Interviewer: The target is a histidine phosphatase family protein from Acidobacteriota, possibly a single domain of it: MVAECYRPVLRDGAAKAPGTVLASPTVRVLYVLRHAKSDWSAMYGGVDHERPLNSRGLKAARTMGRKLAHRQALPDRILCSSAVRTRQTSELAVAAGNWNRTTILEPALYLASPGSVVDLLRDQADEANSILIVGHQPTCAELVRRLTGDDPPRFVTAAVACVHLDIASWSEVEPYCGRLAWFSTPLSED

The starting minibinder is: MKKELTDKQLDILFEIAWAQIKISGNPIRTLNDFVDDDMDNMSEYVTITKEELRKILLKKLKKKLQ

In silico complex, binder last:
């Protein structure tokens, strides 16, 4: 039984460091990743949801997986649009970067509005300190703009934005609750 | 070998762009970004130029917004 929303009168009098904010973090991290470059060669009646990455996109997804690992920017939870191109991007990044994380497919992220993404984020469990959204344009840029109040850099395929949110719980996600901490692309030098 | 886009394929491309436009609420910017960014490798597969595609999609957009 753990109706323990609470804490810490359980302490035996040992002083906890004032920086022991693990029970009540003030910053959470959101990564927003646009899928890598897709293959348009089969557009003779194809279904957008099923369009896969092209060969350059496969390479870029792996590159970004390694770049996020190098930054030690590994998300605790990955929420990914169900489209083939976003799923491939996420799974290749996870594998290439050795993230040891499961990609969670969220059909609601397929071409979702920024408001729908915020609603999804507000439902996330607070055990995750960081979340990666793998999605589409224009939603990636619009979400960052909504959360920070500023335009991000051009959100090319496989670009990732890191947003620091000034929230203690995911249920507190709202417009203007964060700032853009960094932005990276497959070709950028980090 | 590059191919010509059929009218049906142009309609499919427009519907993909339209879904993005409905999300952003900025039709012209979104359509231009679709042509210039999403479709940037399309020239490897089709004969239509970016400018020709933009004109066709803008015409479809104007009809849609009437």
């Amino acid at each position: 039984m753990v109706a323990e929303c609470y804490r810490p009168v359980l302490r035996d009098g040992a002083a906890k460091a004032p920086g022991t904010v693990l029970a009540s973090p003030t910053v959470r991290v959101l990564y927003v990743l646009r899928h890598a470059k897709s293959d348009w060669s089969a557009m003779y009646g194809g279904v957008d949801h099923e369009r896969p990455l092209n060969s350059r996109g496969l390479k870029a997804a792996r590159t970004m997986g390694r770049k996020l690992a190098h930054r030690q920017a590994l998300p605790d939870r990955i929420l990914c649009s169900s489209a083939v191109r976003t799923r491939q991007t996420s799974e290749l990044a996870v594998a290439a970067g050795n993230w040891n994380r499961t990609t969670i497919l969220e059909p609601a992220l397929y071409l979702a509005s920024p408001g729908s993404v915020v609603d999804l984020l507000r439902d996330q469990a607070d055990e995750a300190n960081s979340i990666l959204i793998v999605g589409h344009q224009p939603t990636c840029a619009e979400l960052v703009r909504r959360l920070t109040g500023d335009d991000p850099p051009r959100f090319v395929t496989a670009a990732v934005a890191c947003v620091h949110l000034d929230i203690a719980s995911w249920s507190e996600v709202e417009p203007y609750c964060g700032r853009l901490a960094w932005f990276s692309t497959p070709l950028s030098e980090d | 070998m590059k191919k010509e886009l059929t009218d049906k394929q142009l309609d499919i491309l427009f519907e993909i762009a339209w879904a993005q436009i409905k999300i952003s609420g900025n039709p012209i910017r979104t359509l231009n970004d679709f042509v210039d960014d999403d479709m940037d490798n399309m020239s490897e597969y089709v004969t239509i130029t970016k400018e020709e595609l933009r004109k066709i999609l803008l015409k479809k957009l104007k009809k849609k917004l009437q």

Designer: All structures and binding effects here are computed predictions, not laboratory measurements.

Interviewer: The binder's Asp40, in helix 2, forms a salt bridge with the target's Lys37. How does the D40Y mutant fare against the starting design?

Designer: It is predicted to fare worse. The tyrosine only grazes the target's Lys37 and Arg56, probably a poor trade for a charge pair. Asp40 stays.

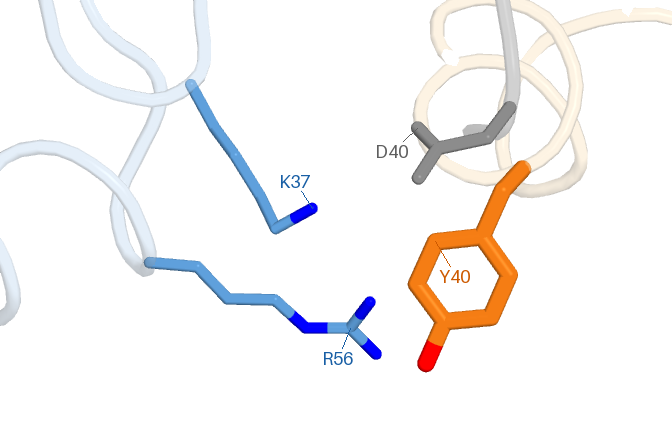
D40Y near the target's Lys37 and Arg56, with the old side chain gray, the new one orange and target residues blue. In every panel, a dashed line is a polar contact in that particular model; only those that persist from model to model count as bonds in the text.

Interviewer: Also in helix 2, Asp38 pairs with the target's Arg34 and has a backbone hydrogen bond with its Trp40. Is D38F an upgrade?

Designer: Yes, a predicted upgrade, and it carries forward. Phe38 gives up those polar links to lie against Trp40, and covering that large aromatic surface probably outweighs them. The binder's Asn41 now touches Trp40 and hydrogen-bonds to the target's Asn54, while its Met39 and Tyr45 lose their contacts.

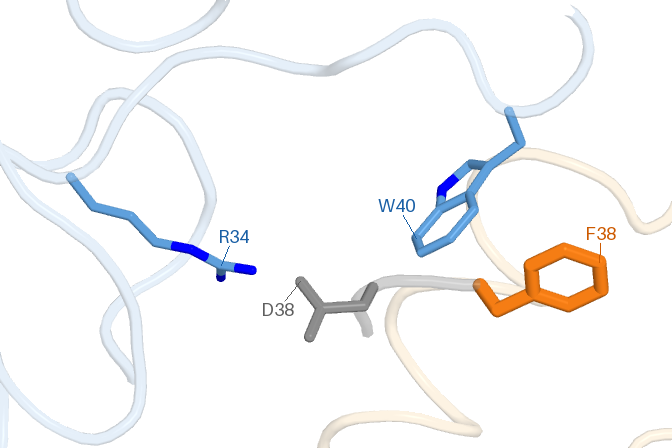
D38F with the target's Arg34 and Trp40.

Interviewer: Asn26, in the binder's loop after helix 1, just brushes the target's Glu142. What would you expect N26Y to do to binding?

Designer: Probably weaken it relative to the best design so far. Tyrosine gets no better hold on Glu142, and the binder loses hydrogen bonds from Gly25's backbone to Glu142 and from Asn41 to Asn54, plus Thr30's contact with the target's Pro138. The loop may be disturbed.

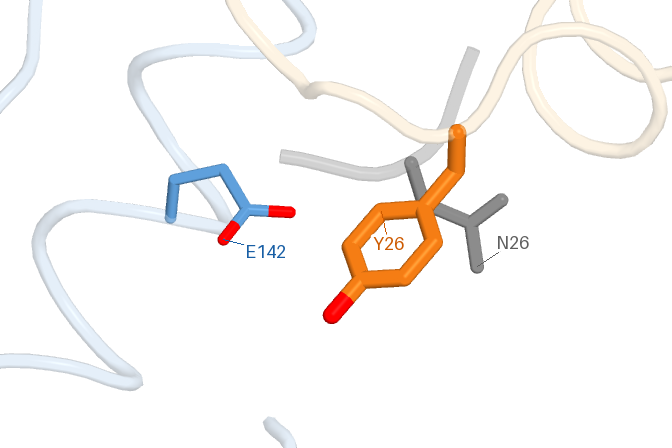
N26Y beside the target's Glu142.

Interviewer: Take that same asparagine, at the edge of Glu142. In a word or two, what follows from N26P?

Designer: Steep decline, by prediction. Proline also just skims Glu142, and Gly25's hydrogen bond disappears again. Asn26 stays; it seems to support a loop shape that neither replacement preserves.

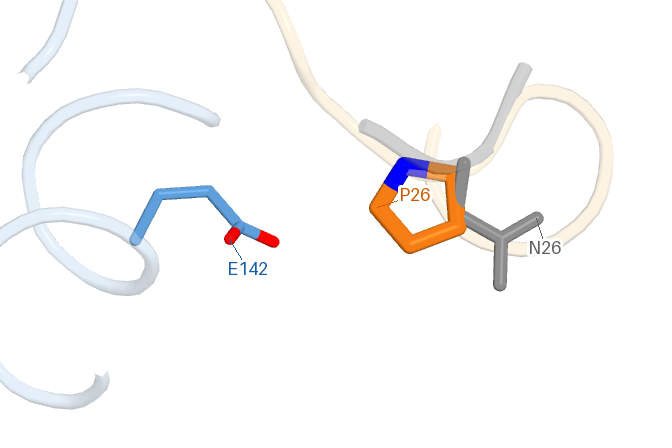
N26P beside the target's Glu142.

Interviewer: In the binder's helix 2, Phe34 rests on the target's Trp40 and Asp36 scarcely reaches its Arg154. How does F34Y with D36Y compare with the best design so far?

Designer: It fares far worse in the model. Tyr34 keeps the Trp40 contact and Tyr36 leans on Arg154, but the binder's Gln20 leaves Pro138. A buried hydroxyl or the lost negative charge could be responsible; the pair doesn't tell us which.

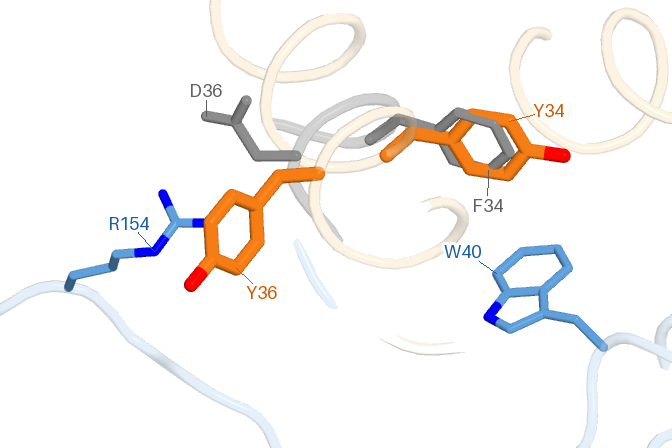
F34Y and D36Y with the target's Trp40 and Arg154.

Interviewer: The binder's loop residue Ser24 sits against the target's Pro138. Is S24Y an upgrade?

Designer: No, a large predicted downgrade. The mutant has no reliable modelled placement, so I can't describe new contacts. A ring may simply not fit where serine does.

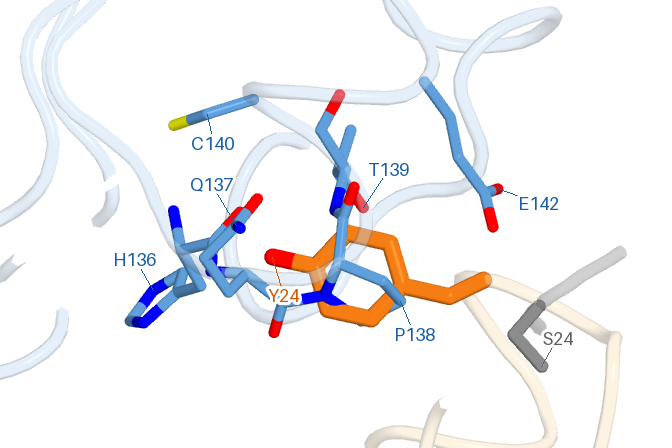
S24Y laid onto the earlier design's pose, with the target's Pro138, Glu142 and neighbours.

Interviewer: Leu13, in the binder's helix 1, touches the target's Trp40 and Met43. What should L13F do to binding?

Designer: Probably weaken it. Phenylalanine keeps Trp40 but loses Met43, suggesting that branched leucine fits this hydrophobic patch better than a flat ring. Leu13 stays.

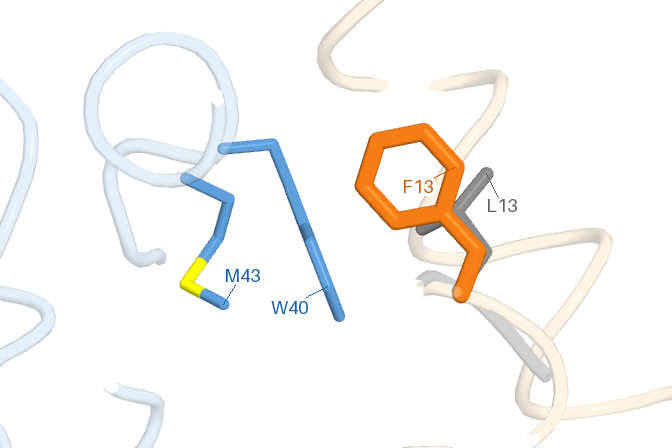
L13F with the target's Trp40 and Met43.

Interviewer: Back in helix 2, Asn41 contacts the target's Trp40 and hydrogen-bonds to its Asn54. Your forecast for N41E?

Designer: Improvement, and this mutant becomes the best design so far. Glu41 keeps both interactions and adds a hydrogen bond to Trp40's backbone, while the binder's Met42 meets the target's Ser41. The longer reach apparently outweighs having the target's negative Asp39 nearby.

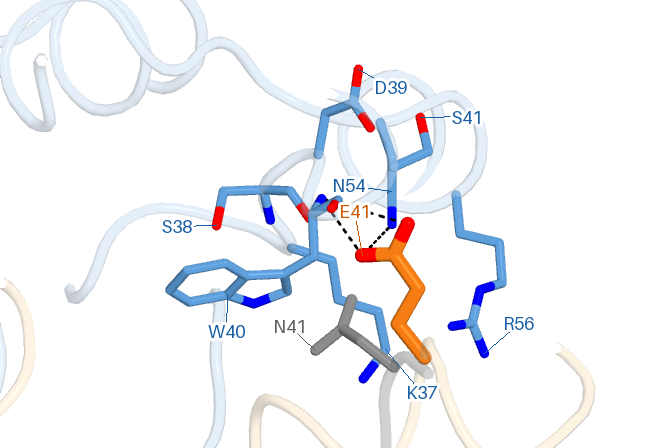
N41E with the target's Asp39, Trp40, Asn54 and surrounding residues.

Interviewer: Lys59, in the binder's helix 3, has no lasting contact with the target. How does K59E fare?

Designer: About equally, the prediction says. Glutamate makes no steady contact either, so reversing this charge probably matters little. Lys59 stays.

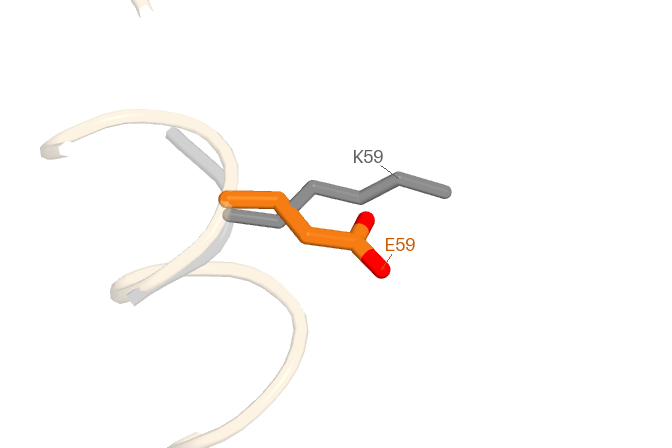
K59E, with no target residue close enough to draw.

Interviewer: Ala19, in helix 1, lightly touches the target's Leu111. Is A19V an upgrade?

Designer: No, it's predicted to be a large downgrade. Valine meets Leu111 more fully, but the binder's Arg29 ends up near the target's like-charged Arg145. Valine also suits helices less well than alanine, though the contacts don't settle the cause.

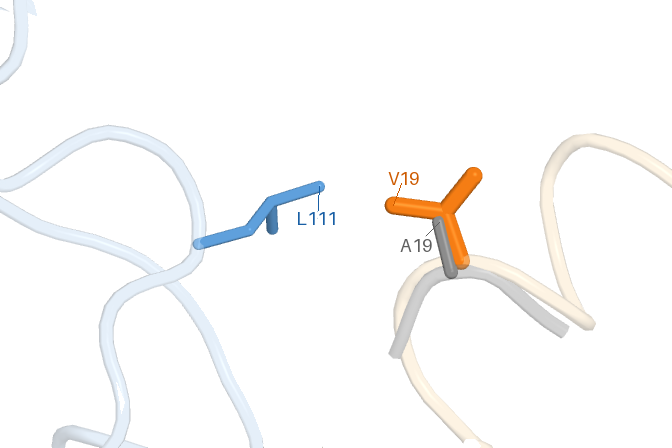
A19V with the target's Leu111.

Interviewer: The binder's Gln20, in helix 1, lies against Pro138, and its Ser24 now hydrogen-bonds to Glu142. What do you expect from Q20F with S24Q?

Designer: Probably much weaker binding. The binder shifts, with Phe20 meeting the target's Asp48 and Leu111, and Gln24 touching Leu111 and hydrogen-bonding to the target's Thr139. Arg29 gains a salt bridge to Glu142, but Ile16 leaves Trp40, and Gly25's hydrogen bond goes, as does Glu41's to the Trp40 backbone. Added bulk may force the move, though I can't single out either swap.

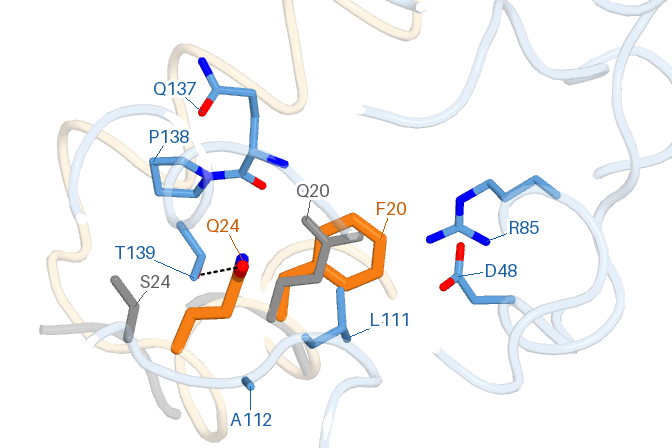
Q20F and S24Q, with the old binder laid onto the new pose, near the target's Asp48, Leu111, Pro138 and Thr139.

Interviewer: The binder's Leu13 and Phe34 both rest on the target's Trp40. Briefly, what is the consequence of L13K with F34H?

Designer: A severe predicted decline. No dependable binding arrangement emerges. Both swaps put polar groups against a hydrophobic surface, a plausible cause, but their effects can't be separated.

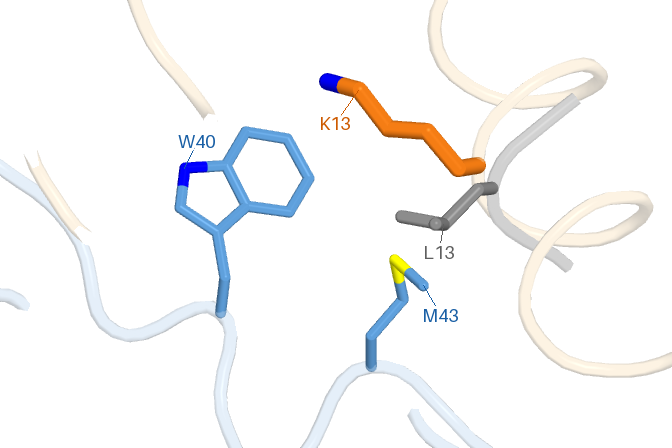
L13K with the target's Trp40 and Met43.

Interviewer: Gln9, in helix 1, grazes the target's Met43, and Asp33, in helix 2, forms a salt bridge with its Arg154. How does Q9E with D33W fare?

Designer: Better, as modelled, and both swaps carry forward. Glu9 lies against the target's Tyr44, and Trp33 covers its Gln137, Pro138 and Ala141. The binder's Ile16 gains Met43 and its Arg29 pairs with the target's Asp151, although Glu41's bond to the Trp40 backbone and Met42's contact with Ser41 go. Broader packing may explain the gain, but neither swap can claim it alone.

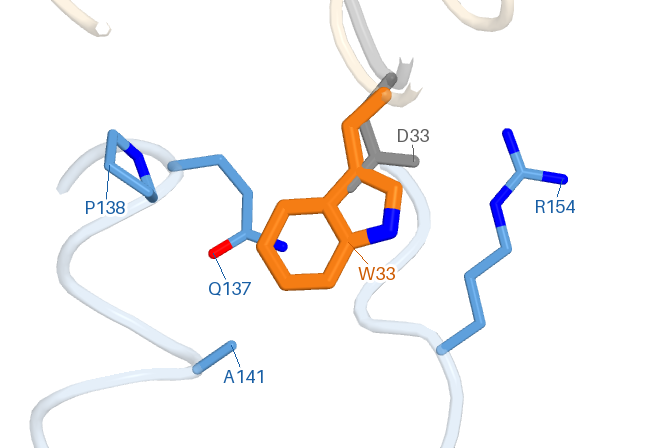
D33W with the target's Gln137, Pro138, Ala141 and Arg154.

Interviewer: The binder's Ser24 touches Pro138 and hydrogen-bonds to Glu142. Is S24H an upgrade over the best design so far?

Designer: No, a large computed downgrade. Histidine keeps Pro138, but the binder shifts, and both the position 24 and Gly25 bonds to Glu142 vanish. Gln20 moves from Pro138 to Leu111 and Ile16 leaves Trp40. Glu41's new hydrogen bonds to the target's Ser38 and Trp40 evidently don't compensate. As with tyrosine and glutamine here, I suspect crowding.

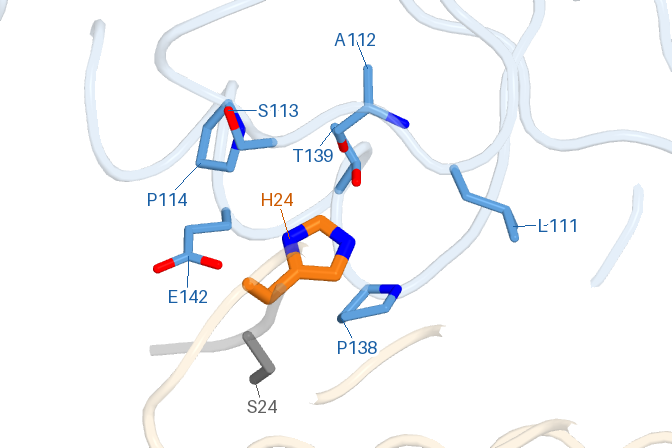
S24H with the target's Leu111, Pro138, Glu142 and neighbours.

Interviewer: In helix 2, Arg29 pairs with the target's Asp151 and Phe38 lies on its Trp40. What would R29H with F38W do to binding?

Designer: Probably weaken it greatly. His29 finds no steady partner. Trp38 still meets Trp40, and Glu41 gains a hydrogen bond to it, but the binder loses Glu9's contact with Tyr44, Ile16's with Met43 and Ser24's bond to Glu142. The missing salt bridge, the larger ring or both could be to blame.

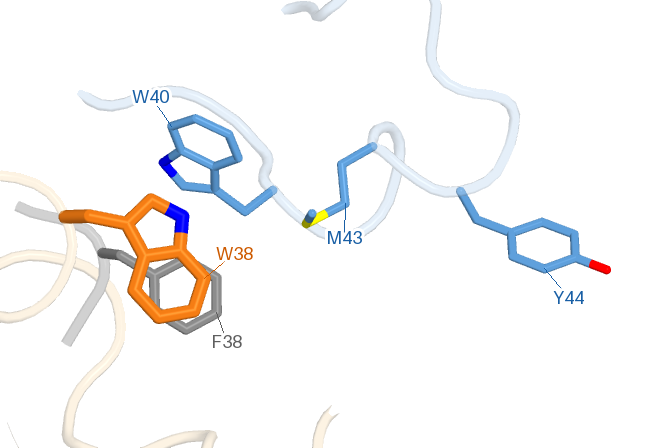
F38W with the target's Trp40, Met43 and Tyr44.

Interviewer: Which design is best overall?

Designer: The one carrying D38F, N41E, Q9E and D33W, which is predicted to bind far better than the start, with a confidently modelled interface: MKKELTDKELDILFEIAWAQIKISGNPIRTLNWFVDDFMDEMSEYVTITKEELRKILLKKLKKKLQ

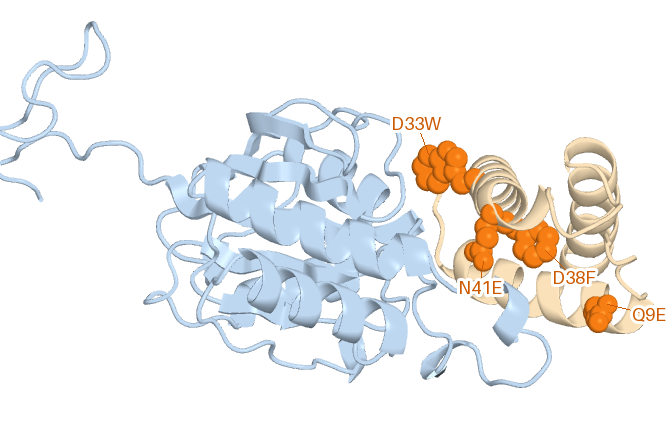
The whole final complex, with the target pale blue, the binder pale orange and side chains that differ from the start as orange spheres.

Interviewer: What does this target want from a binder?

Designer: The predictions favor hydrophobic cover for the target's Trp40, supplied by the binder's Leu13, Ile16, Phe34, Phe38 and Met42, with Leu13 and Ile16 also reaching Met43. A second patch, around the target's Pro138, takes the binder's Gln20, Ile23, Thr30 and broad Trp33. Beside it, a small Ser24 and the Gly25 backbone hydrogen-bond to Glu142.

Around these patches, the models favor matched polar partners: the binder's Asp40 with Lys37, Arg29 with Asp151, Asp36 and Asp37 with Arg154, and Glu41 with Asn54. They disfavor extra bulk at binder positions 19 and 24, a ring at 13, disturbing the loop at 26 and, less certainly, polar replacements at 13 and 34. Trading a salt bridge for an aromatic ring looks worthwhile only where the ring finds a surface to cover.